# Editing a nanobody against a Roadblock/LAMTOR2 domain protein

The target is a Roadblock/LAMTOR2 domain-containing protein from an Armatimonadota bacterium.

Target sequence: MDSQDVDPREMIRRLRELALTVSPAEVGVPDDAGIWAVVMEIEVSGETATLVGMADGTASLYISSGGGIIGGGDHEVVRAAAQGLVEVAQRADTAAAEPVPDDLPYPAAGSVRFYFRSGALTTTAEVTEEEVADPSHSLHDVFASGHRLLEKLRLAVESQQADDS

Starting nanobody, numbered sequentially rather than by an antibody scheme: EVQLVESGGGLVQAGGSLRLSCAASGFTVGNKDSYWYRQAPGKEREWVAAIRSGGSIDYADSVKGRFTISRDNSKNTVYLQMNSLKPEDTAVYYCNVIIDLGGGLKEFYWGQGTQVTVSS

The predicted pose of the binder on its target:
């Protein structure tokens, strides 16, 4: 991808890659820490939504069409939801998660892909939305908590839009 | 369905003028921080101009006195008037808008860019 083919989708792809590959040292996390960030990705109608929640309360959302949200450490509701997502992931059974393939795969249509960042180790799991929506699935609580964070981000945007009117 | 669409780029002789537009839909630009950036082939992206929510305006040194950023709230559009263009101004120009959601949470959007080519 070179500068002549300027595409917001490529900018978002680079931000996603950074979220998945940034070293723990760069964000002040010990290499042997437990889970400190959770990434949840959903493919919807040809677009990818990439949600990141971090232990420090930071949240990000990248939409492949070229927009996003970053920050949130002092946004009390978003911070609590981001921290909650990480805490839920720390308690979840992630034994089926695998090492991340080099190509950093996107989820298939109808599926959710999780990445778990644990110290210097990153693992991933892909499940269908139908499977993970079942409360008995080992990643259900992570999925539900991820959707709660998404909801808080959406409400923050909607609140700002109402103020614009 | 938020969108930023740049337009107004093209080929112009040195010394000429162009006006770039960044039309926004899905949100109001009038009380947001808006920026123009540019990227020449083989170079890093460079900040050019800013018009902030409070109305303050700043420019990169390389364009001061030649470029003017402005905003028309009735058209929900940010402009960059570029005068006295030089070959060094050749680049893809990008519009960027930052929306403060509070608590350190920021929403951002980029346009697709518009090419400006200044021939000598």
């Amino acid at each position: 991808m070179d500068s002549q083919d300027v595409d917001p989708r490529e900018m978002i792809r680079r931000l996603r890659e950074l979220a998945l590959t940034v070293s723990p040292a760069e964000v002040g996390v010990p290499d042997d820490a437990g889970i400190w960030a959770v990434v949840m990705e959903i493919e919807v109608s040809g677009e990818t939504a990439t949600l990141v929640g971090m232990a420090d309360g930071t949240a990000s959302l990248y939409i492949s069409s070229g927009g996003g949200i970053i920050g949130g450490g002092d946004h009390e509701v978003v911070r609590a939801a981001a921290q909650g997502l990480v805490e839920v992931a720390q308690r979840a059974d992630t034994a089926a998660a695998e090492p991340v393939p080099d190509d950093l795969p996107y989820p298939a249509a109808g599926s959710v892909r999780f990445y778990f960042r644990s110290g210097a180790l990153t693992t991933t799991a892909e499940v269908t939305e139908e499977e993970v929506a079942d409360p008995s699935h080992s990643l259900h609580d992570v999925f539900a908590s991820g959707h709660r964070l998404l909801e808080k981000l959406r409400l923050a945007v909607e609140s700002q839009q109402a103020d614009d009117s | 369905e938020v969108q930023l669409v740049e337009s107004g780029g093209g080929l112009v002789q040195a010394g000429g003028s162009l006006r770039l537009s960044c039309a926004a839909s899905g949100f109001t630009v009038g009380n947001k921080d808006s920026y123009w950036y540019r990227q020449a082939p083989g170079k890093e992206r460079e900040w050019v101009a800013a018009i902030r929510s409070g109305g303050s305006i700043d420019y990169a040194d390389s364009v001061k006195g030649r470029f003017t950023i402005s905003r028309d709230n009735s058209k929900n559009t940010v402009y960059l008037q570029m005068n006295s263009l030089k070959p060094e101004d050749t680049a893809v120009y990008y519009c960027n808008v930052i929306i403060d959601l509070g608590g350190g949470l920021k929403e951002f959007y980029w346009g697709q860019g518009t090419q400006v080519t200044v021939s000598s």

All structures and effects on binding described here are computed, not measured.

## Trial 1: G104→P

Does G104→P enhance binding to the target? No, it is predicted to reduce binding sharply. G104, in the binder's CDR3 loop, brushes target I70, G71 and G72, while the proline variant cannot be placed reliably. Proline restricts the backbone and removes its amide hydrogen, either of which could upset this loop.

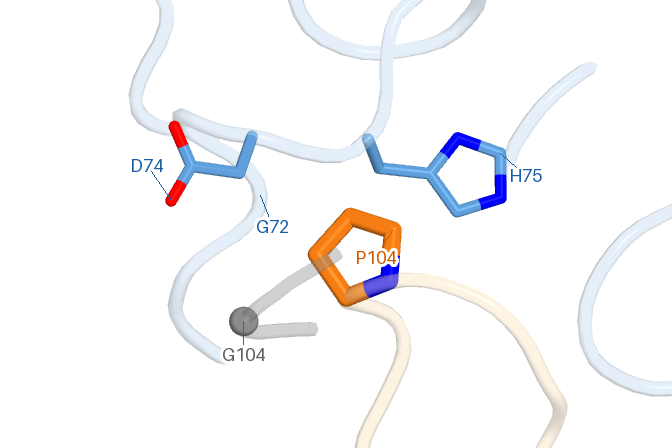
G104→P laid onto the earlier pose, with the old residue gray, the new one orange and target G72, D74 and H75 blue. In every panel, a dashed line is a polar contact in that particular model; a bond that most other predictions lack is treated as absent in the text.

## Trial 2: L105→F

Would L105→F make the binder better? Probably not; it looks far worse. The CDR3 leucine nestles against target I69, G71, G72, H75 and L153. With phenylalanine, no convincing complex emerges. Both are hydrophobic, so the ring's size or shape may be the problem.

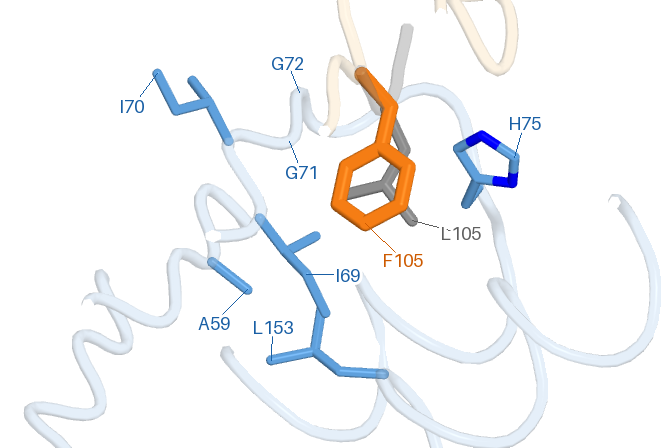
L105→F among target I69, G71, G72, H75 and L153.

## Trial 3: L105→Y

Does the L105→Y variant bind more tightly than the working design, still the starting sequence? No, it is predicted to bind much less tightly. Its position is too uncertain to say what replaces leucine's contacts with target I69, H75 and L153. Like phenylalanine, tyrosine may be too bulky here.

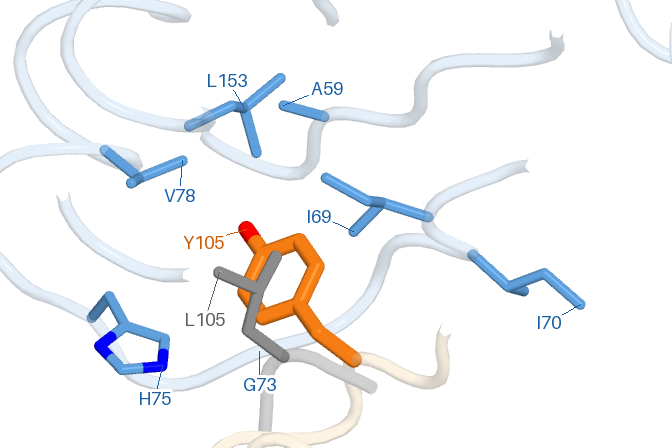
L105→Y with target I69, H75, V78 and L153.

## Trial 4: K106→I

Does K106→I enhance binding? Yes, predicted binding improves, and the edit joins the working design. Before and after, this CDR3 residue hydrogen-bonds backbone to backbone with target I70, so the contacts do not explain the gain. Beta-branched isoleucine favors an extended backbone and might ready the loop for pairing with the target's strand.

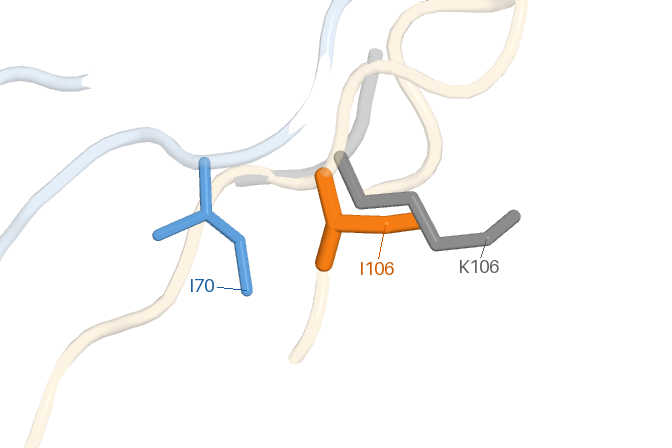
K106→I beside target I70.

## Trial 5: F108→W

Would F108→W improve the binder? Probably not; it looks much worse. In CDR3, F108 rests against M11 and I12 of a target helix and G67 and G68 of a target strand, sharing a backbone hydrogen bond with G68. Tryptophan yields no dependable bound structure, perhaps because its larger ring fits poorly between helix and strand.

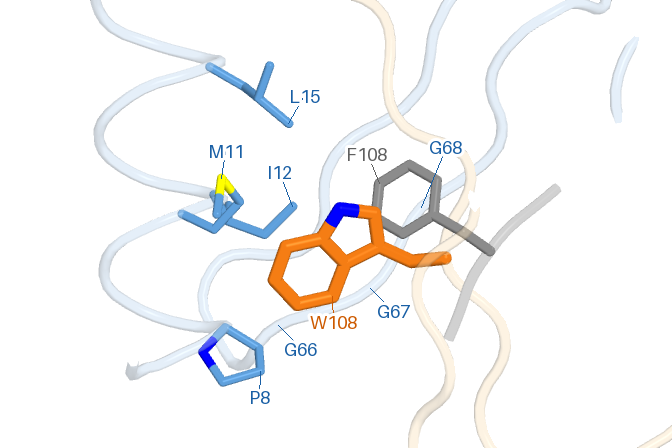
F108→W near target M11, I12, L15, G67 and G68.

## Trial 6: G26→Y + G104→D

Does the G26→Y + G104→D variant bind more tightly than the working design? Yes, it is predicted to, and both edits are carried forward. In CDR1, G26 makes a backbone hydrogen bond to target Q161, which Y26 only grazes.

In CDR3, G104 now pairs with the backbone of target G72. D104 hydrogen-bonds to the backbone of target G72, G73 and D74 and presses against G72 and D74. Aspartate suits a loop's exposed amide groups, which may offset sitting near the negative charge of target D74.

Elsewhere, binder Q39 reaches target Q4 and D5 and binder F108 meets target I70, while binder G103 loses its bond to target D74 and binder L105 leaves target G71. Neither edit can be credited alone.

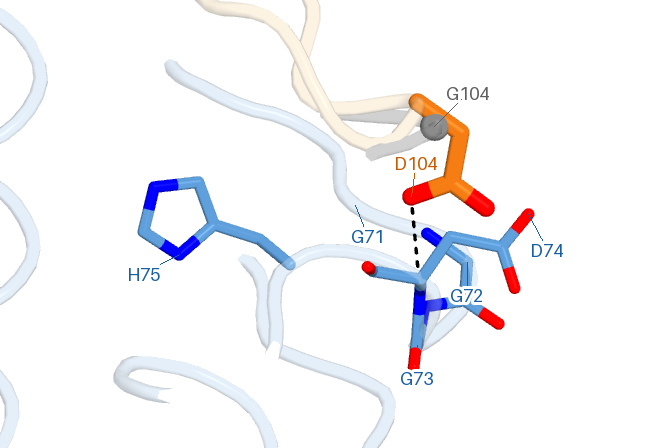
G104→D beside the target loop from G71 to H75.

## Trial 7: D104→K + L105→N

Does D104→K + L105→N enhance binding? No, predicted binding falls steeply, and the variant has no trustworthy placement. Lysine's side chain cannot accept hydrogen bonds from the target's G72–D74 backbone as aspartate's can, and asparagine puts a polar group where leucine meets target H75, V78 and L153. Either edit, or both, could be responsible.

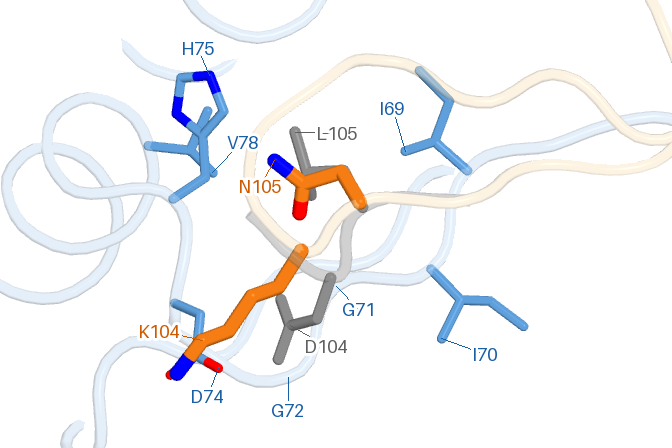
D104→K + L105→N laid onto the earlier pose, with target G72, D74, H75 and V78.

## Trial 8: F108→W

Would F108→W make the binder better now that it carries Y26 and D104? Probably not; it again looks far worse. This time the complex can be modelled. Tryptophan keeps the backbone bond to target G68 but exchanges target M11, I12 and I69 for L15 and Y62, while binder D104 loses its hydrogen bond and packing with target G72. The larger ring seems to sit differently and disturb the loop.

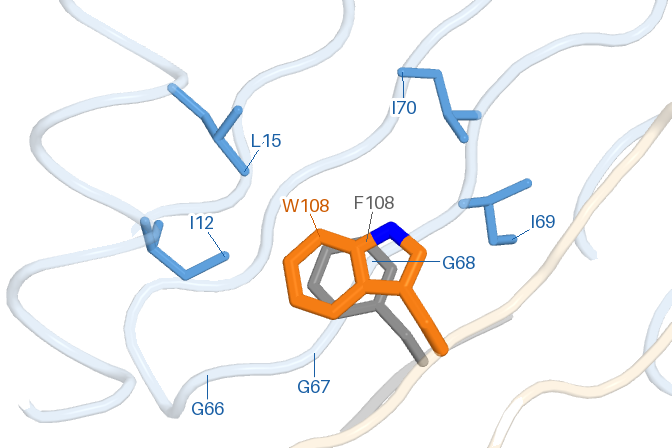
F108→W with target I12, L15, G68 and I70.

## Trial 9: F108→Q

Does the F108→Q variant hold the target more tightly than the working design? No, the prediction is much weaker binding, with no clear docking position. Glutamine's polar amide is probably a poor substitute for a ring that covers target M11, I12 and the strand from G67 to I70.

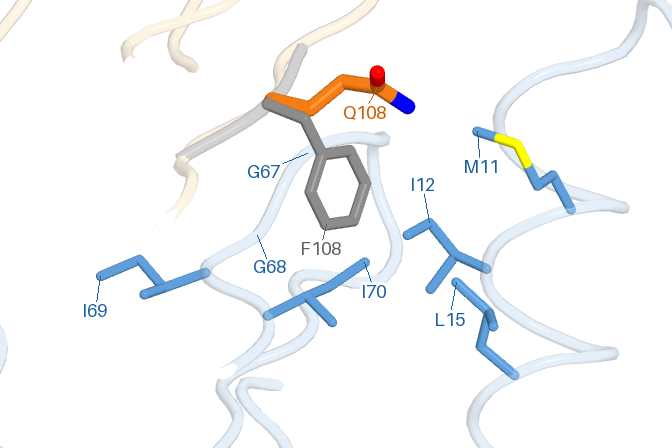
F108→Q near target M11, I12, G68 and I70.

## Trial 10: L105→V

Does L105→V enhance binding? No, it is expected to weaken binding greatly, and the bound arrangement is unresolved. Valine is hydrophobic but shorter, and branches closer to the backbone. It may fail to span target H75, V78 and L153 as leucine does.

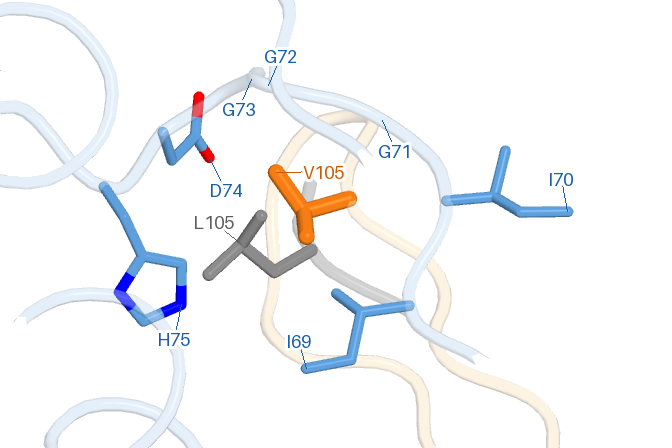
L105→V beside target I69, G71, G72 and H75.

## Trial 11: F108→D

Would F108→D make a better binder? Probably not; it looks far worse, with no reliable fit to the target. A charged carboxylate replaces the ring lying against target M11, I12, I69 and I70. Burying that charge among nonpolar side chains would likely be costly.

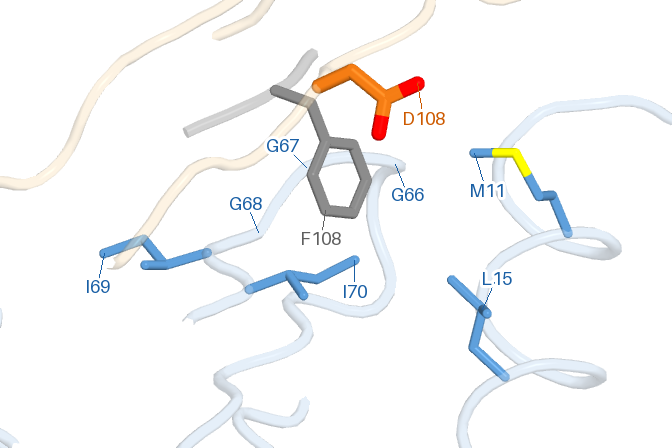
F108→D laid onto the earlier pose, with target M11, L15, G68 and I70.

## Trial 12: D100→S

Does the D100→S variant bind more tightly than the working design? No, it is predicted to bind about as tightly, so D100 stays. Either residue at this CDR3 position only skims target Q160, suggesting the side chain matters little. Other contacts shift both ways: binder D104 and L105 gain target G71, for instance, while binder Q39 loses target Q4 and D5.

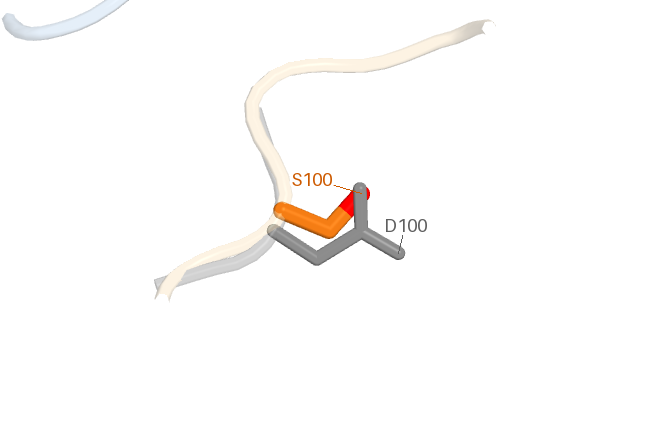
D100→S, with no target residue close enough to draw.

## Trial 13: F108→S

Does F108→S enhance binding? No, computed binding drops sharply, and where the variant would sit is unclear. Small, polar serine probably leaves bare the surface that phenylalanine covers on target M11, I12 and G67 to I70. Together, the substitutions suggest this site needs both hydrophobicity and a particular size.

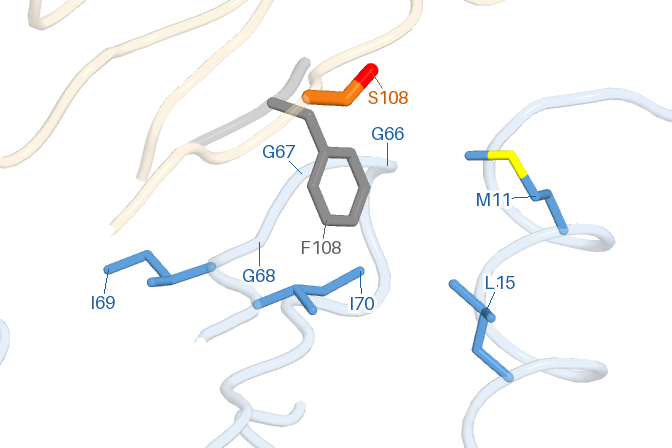
F108→S laid onto the earlier pose, near target M11, L15, G67 and G68.

## Trial 14: Y26→L

Would Y26→L make the binder better? Probably not; it looks unchanged, and Y26 remains. Tyrosine lightly touches target Q161, whereas leucine bonds to it through its backbone, and binder D104 loses its bond to target G73. The aromatic ring appears dispensable. Because glycine is not restored, though, this does not isolate the role of binder D104 in trial 6.

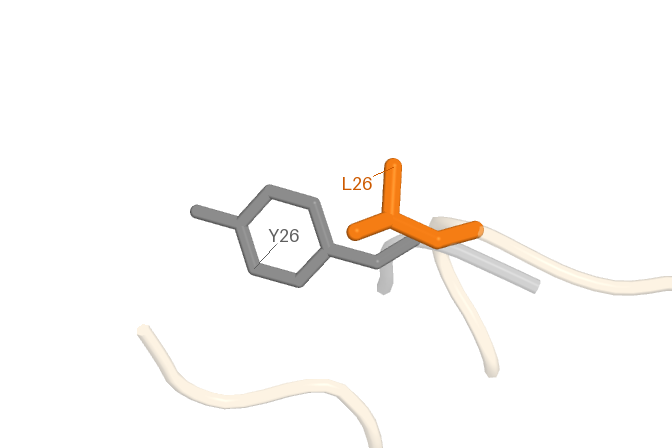
Y26→L, with no target residue near enough to show.

## Trial 15: Y109→W

Does the Y109→W variant bind more tightly than the working design? Yes, tighter binding is predicted, and the edit is kept. At this end of CDR3, tyrosine leans only on target G67, while tryptophan spreads over target I63, G66 and G67. Glycines leave a strand's backbone exposed, which plausibly suits a broad, flat ring, and isoleucine offers hydrophobic surface. Nearby, binder L105 regains target G71 and binder F108 loses target I70.

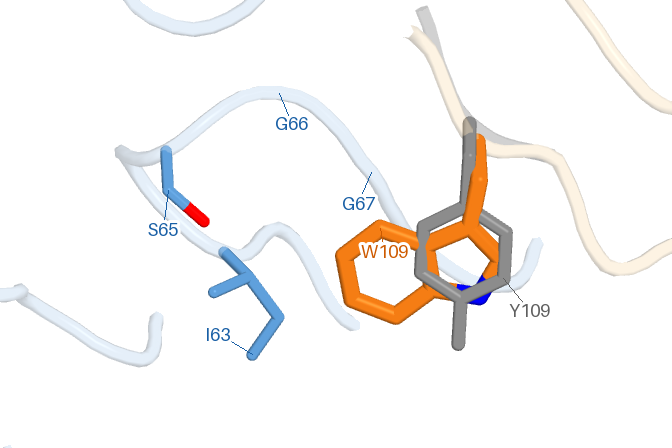
Y109→W against target I63, S65, G66 and G67.

## Trial 16: I99→Q

Does I99→Q enhance binding? No, it reduces predicted binding. Both side chains at this CDR3 position lie against target Q160, so that contact does not explain the drop. The cost may be indirect: binder K32 loses its salt bridge to target D164, binder Y26 loses a backbone bond it now makes to target Q161, and binder Y94 parts from target D7.

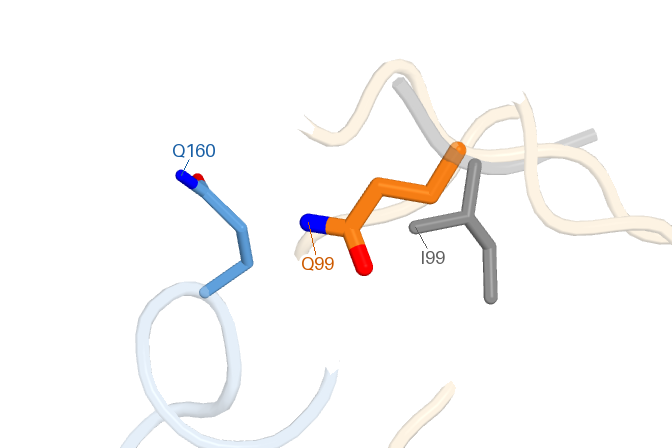
I99→Q beside target Q160.

## Trial 17: I99→Q + F108→W

Would I99→Q + F108→W improve the binder? Probably not; the pair looks far worse. Q99 makes only glancing contact with target Q160, and W108 again leaves target M11 and I12, reaching L15, Y62, I69 and I70 instead. Binder Y26 and N31 also lose hydrogen bonds to target Q161 and D164. Each edit is unfavorable alone, and neither appears to rescue the other.

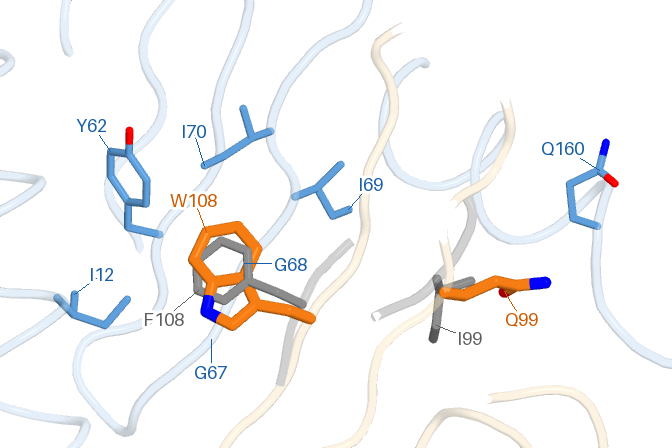
I99→Q + F108→W with target I12, Y62, G68, I70 and Q160.

## Trial 18: L105→T

Does the L105→T variant bind more tightly than the working design? No, it is predicted to bind less tightly, so leucine stays. Threonine hydrogen-bonds to target H75 and the backbone of G71, but gives up leucine's contacts with target I69, V78 and L153. The new bonds may partly repay the lost hydrophobic packing, which would explain why the setback is milder than with similarly shaped valine.

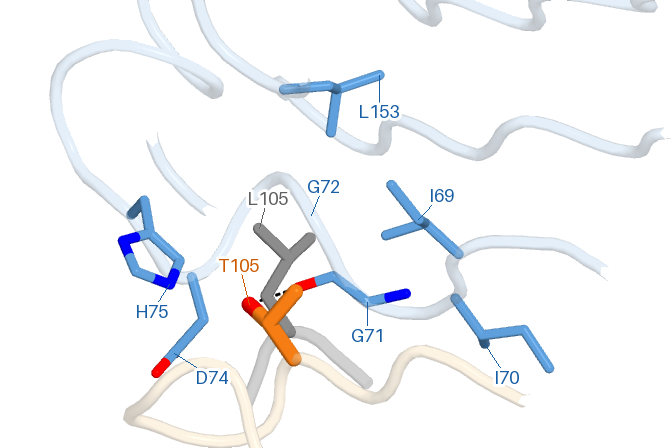
L105→T among target I69, G71, G72, H75 and L153.

## The final design: G26→Y + G104→D + K106→I + Y109→W

The best design carries these four edits. It is predicted to bind far better than the starting nanobody, although confidence in its modelled interface is moderate.

Final sequence: EVQLVESGGGLVQAGGSLRLSCAASYFTVGNKDSYWYRQAPGKEREWVAAIRSGGSIDYADSVKGRFTISRDNSKNTVYLQMNSLKPEDTAVYYCNVIIDLGGDLIEFWWGQGTQVTVSS

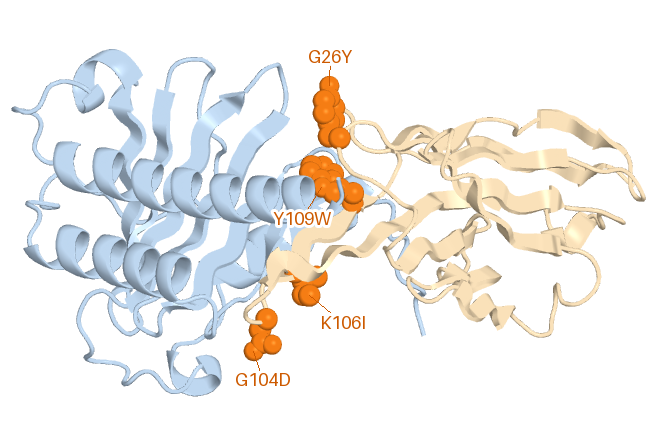
The whole final complex, with the target pale blue, the binder pale orange and side chains that differ from the start as orange spheres.

## What this target wants from a binder

The predictions favor a binder that runs along the target's glycine-rich strand and the loop after it. Backbone hydrogen bonds set the alignment: binder W110 pairs with target G66, F108 with target G68, I106 with target I70, and G103 with target D74 and H75.

Two binder side chains appear to anchor this arrangement. Leucine at 105 reaches target I69, H75, V78 and L153, and phenylalanine at 108 lies against target M11, I12, G67 and G68. Around them, the predictions prefer tryptophan to tyrosine at 109 and isoleucine to lysine at 106. Aspartate at 104 is favored together with tyrosine at 26, where leucine does about as well. On the target's C-terminal helix, binder I99 and L101 supply packing, while binder N31 and K32 make polar contacts with target D164.

The predictions argue against aromatic, shorter or polar replacements at binder position 105, a larger ring or a polar or charged group at 108, proline at 104 and glutamine at 99. Extra bulk looks useful at 109, but at the two anchors the favored choice is a hydrophobic side chain of closely matched size and shape.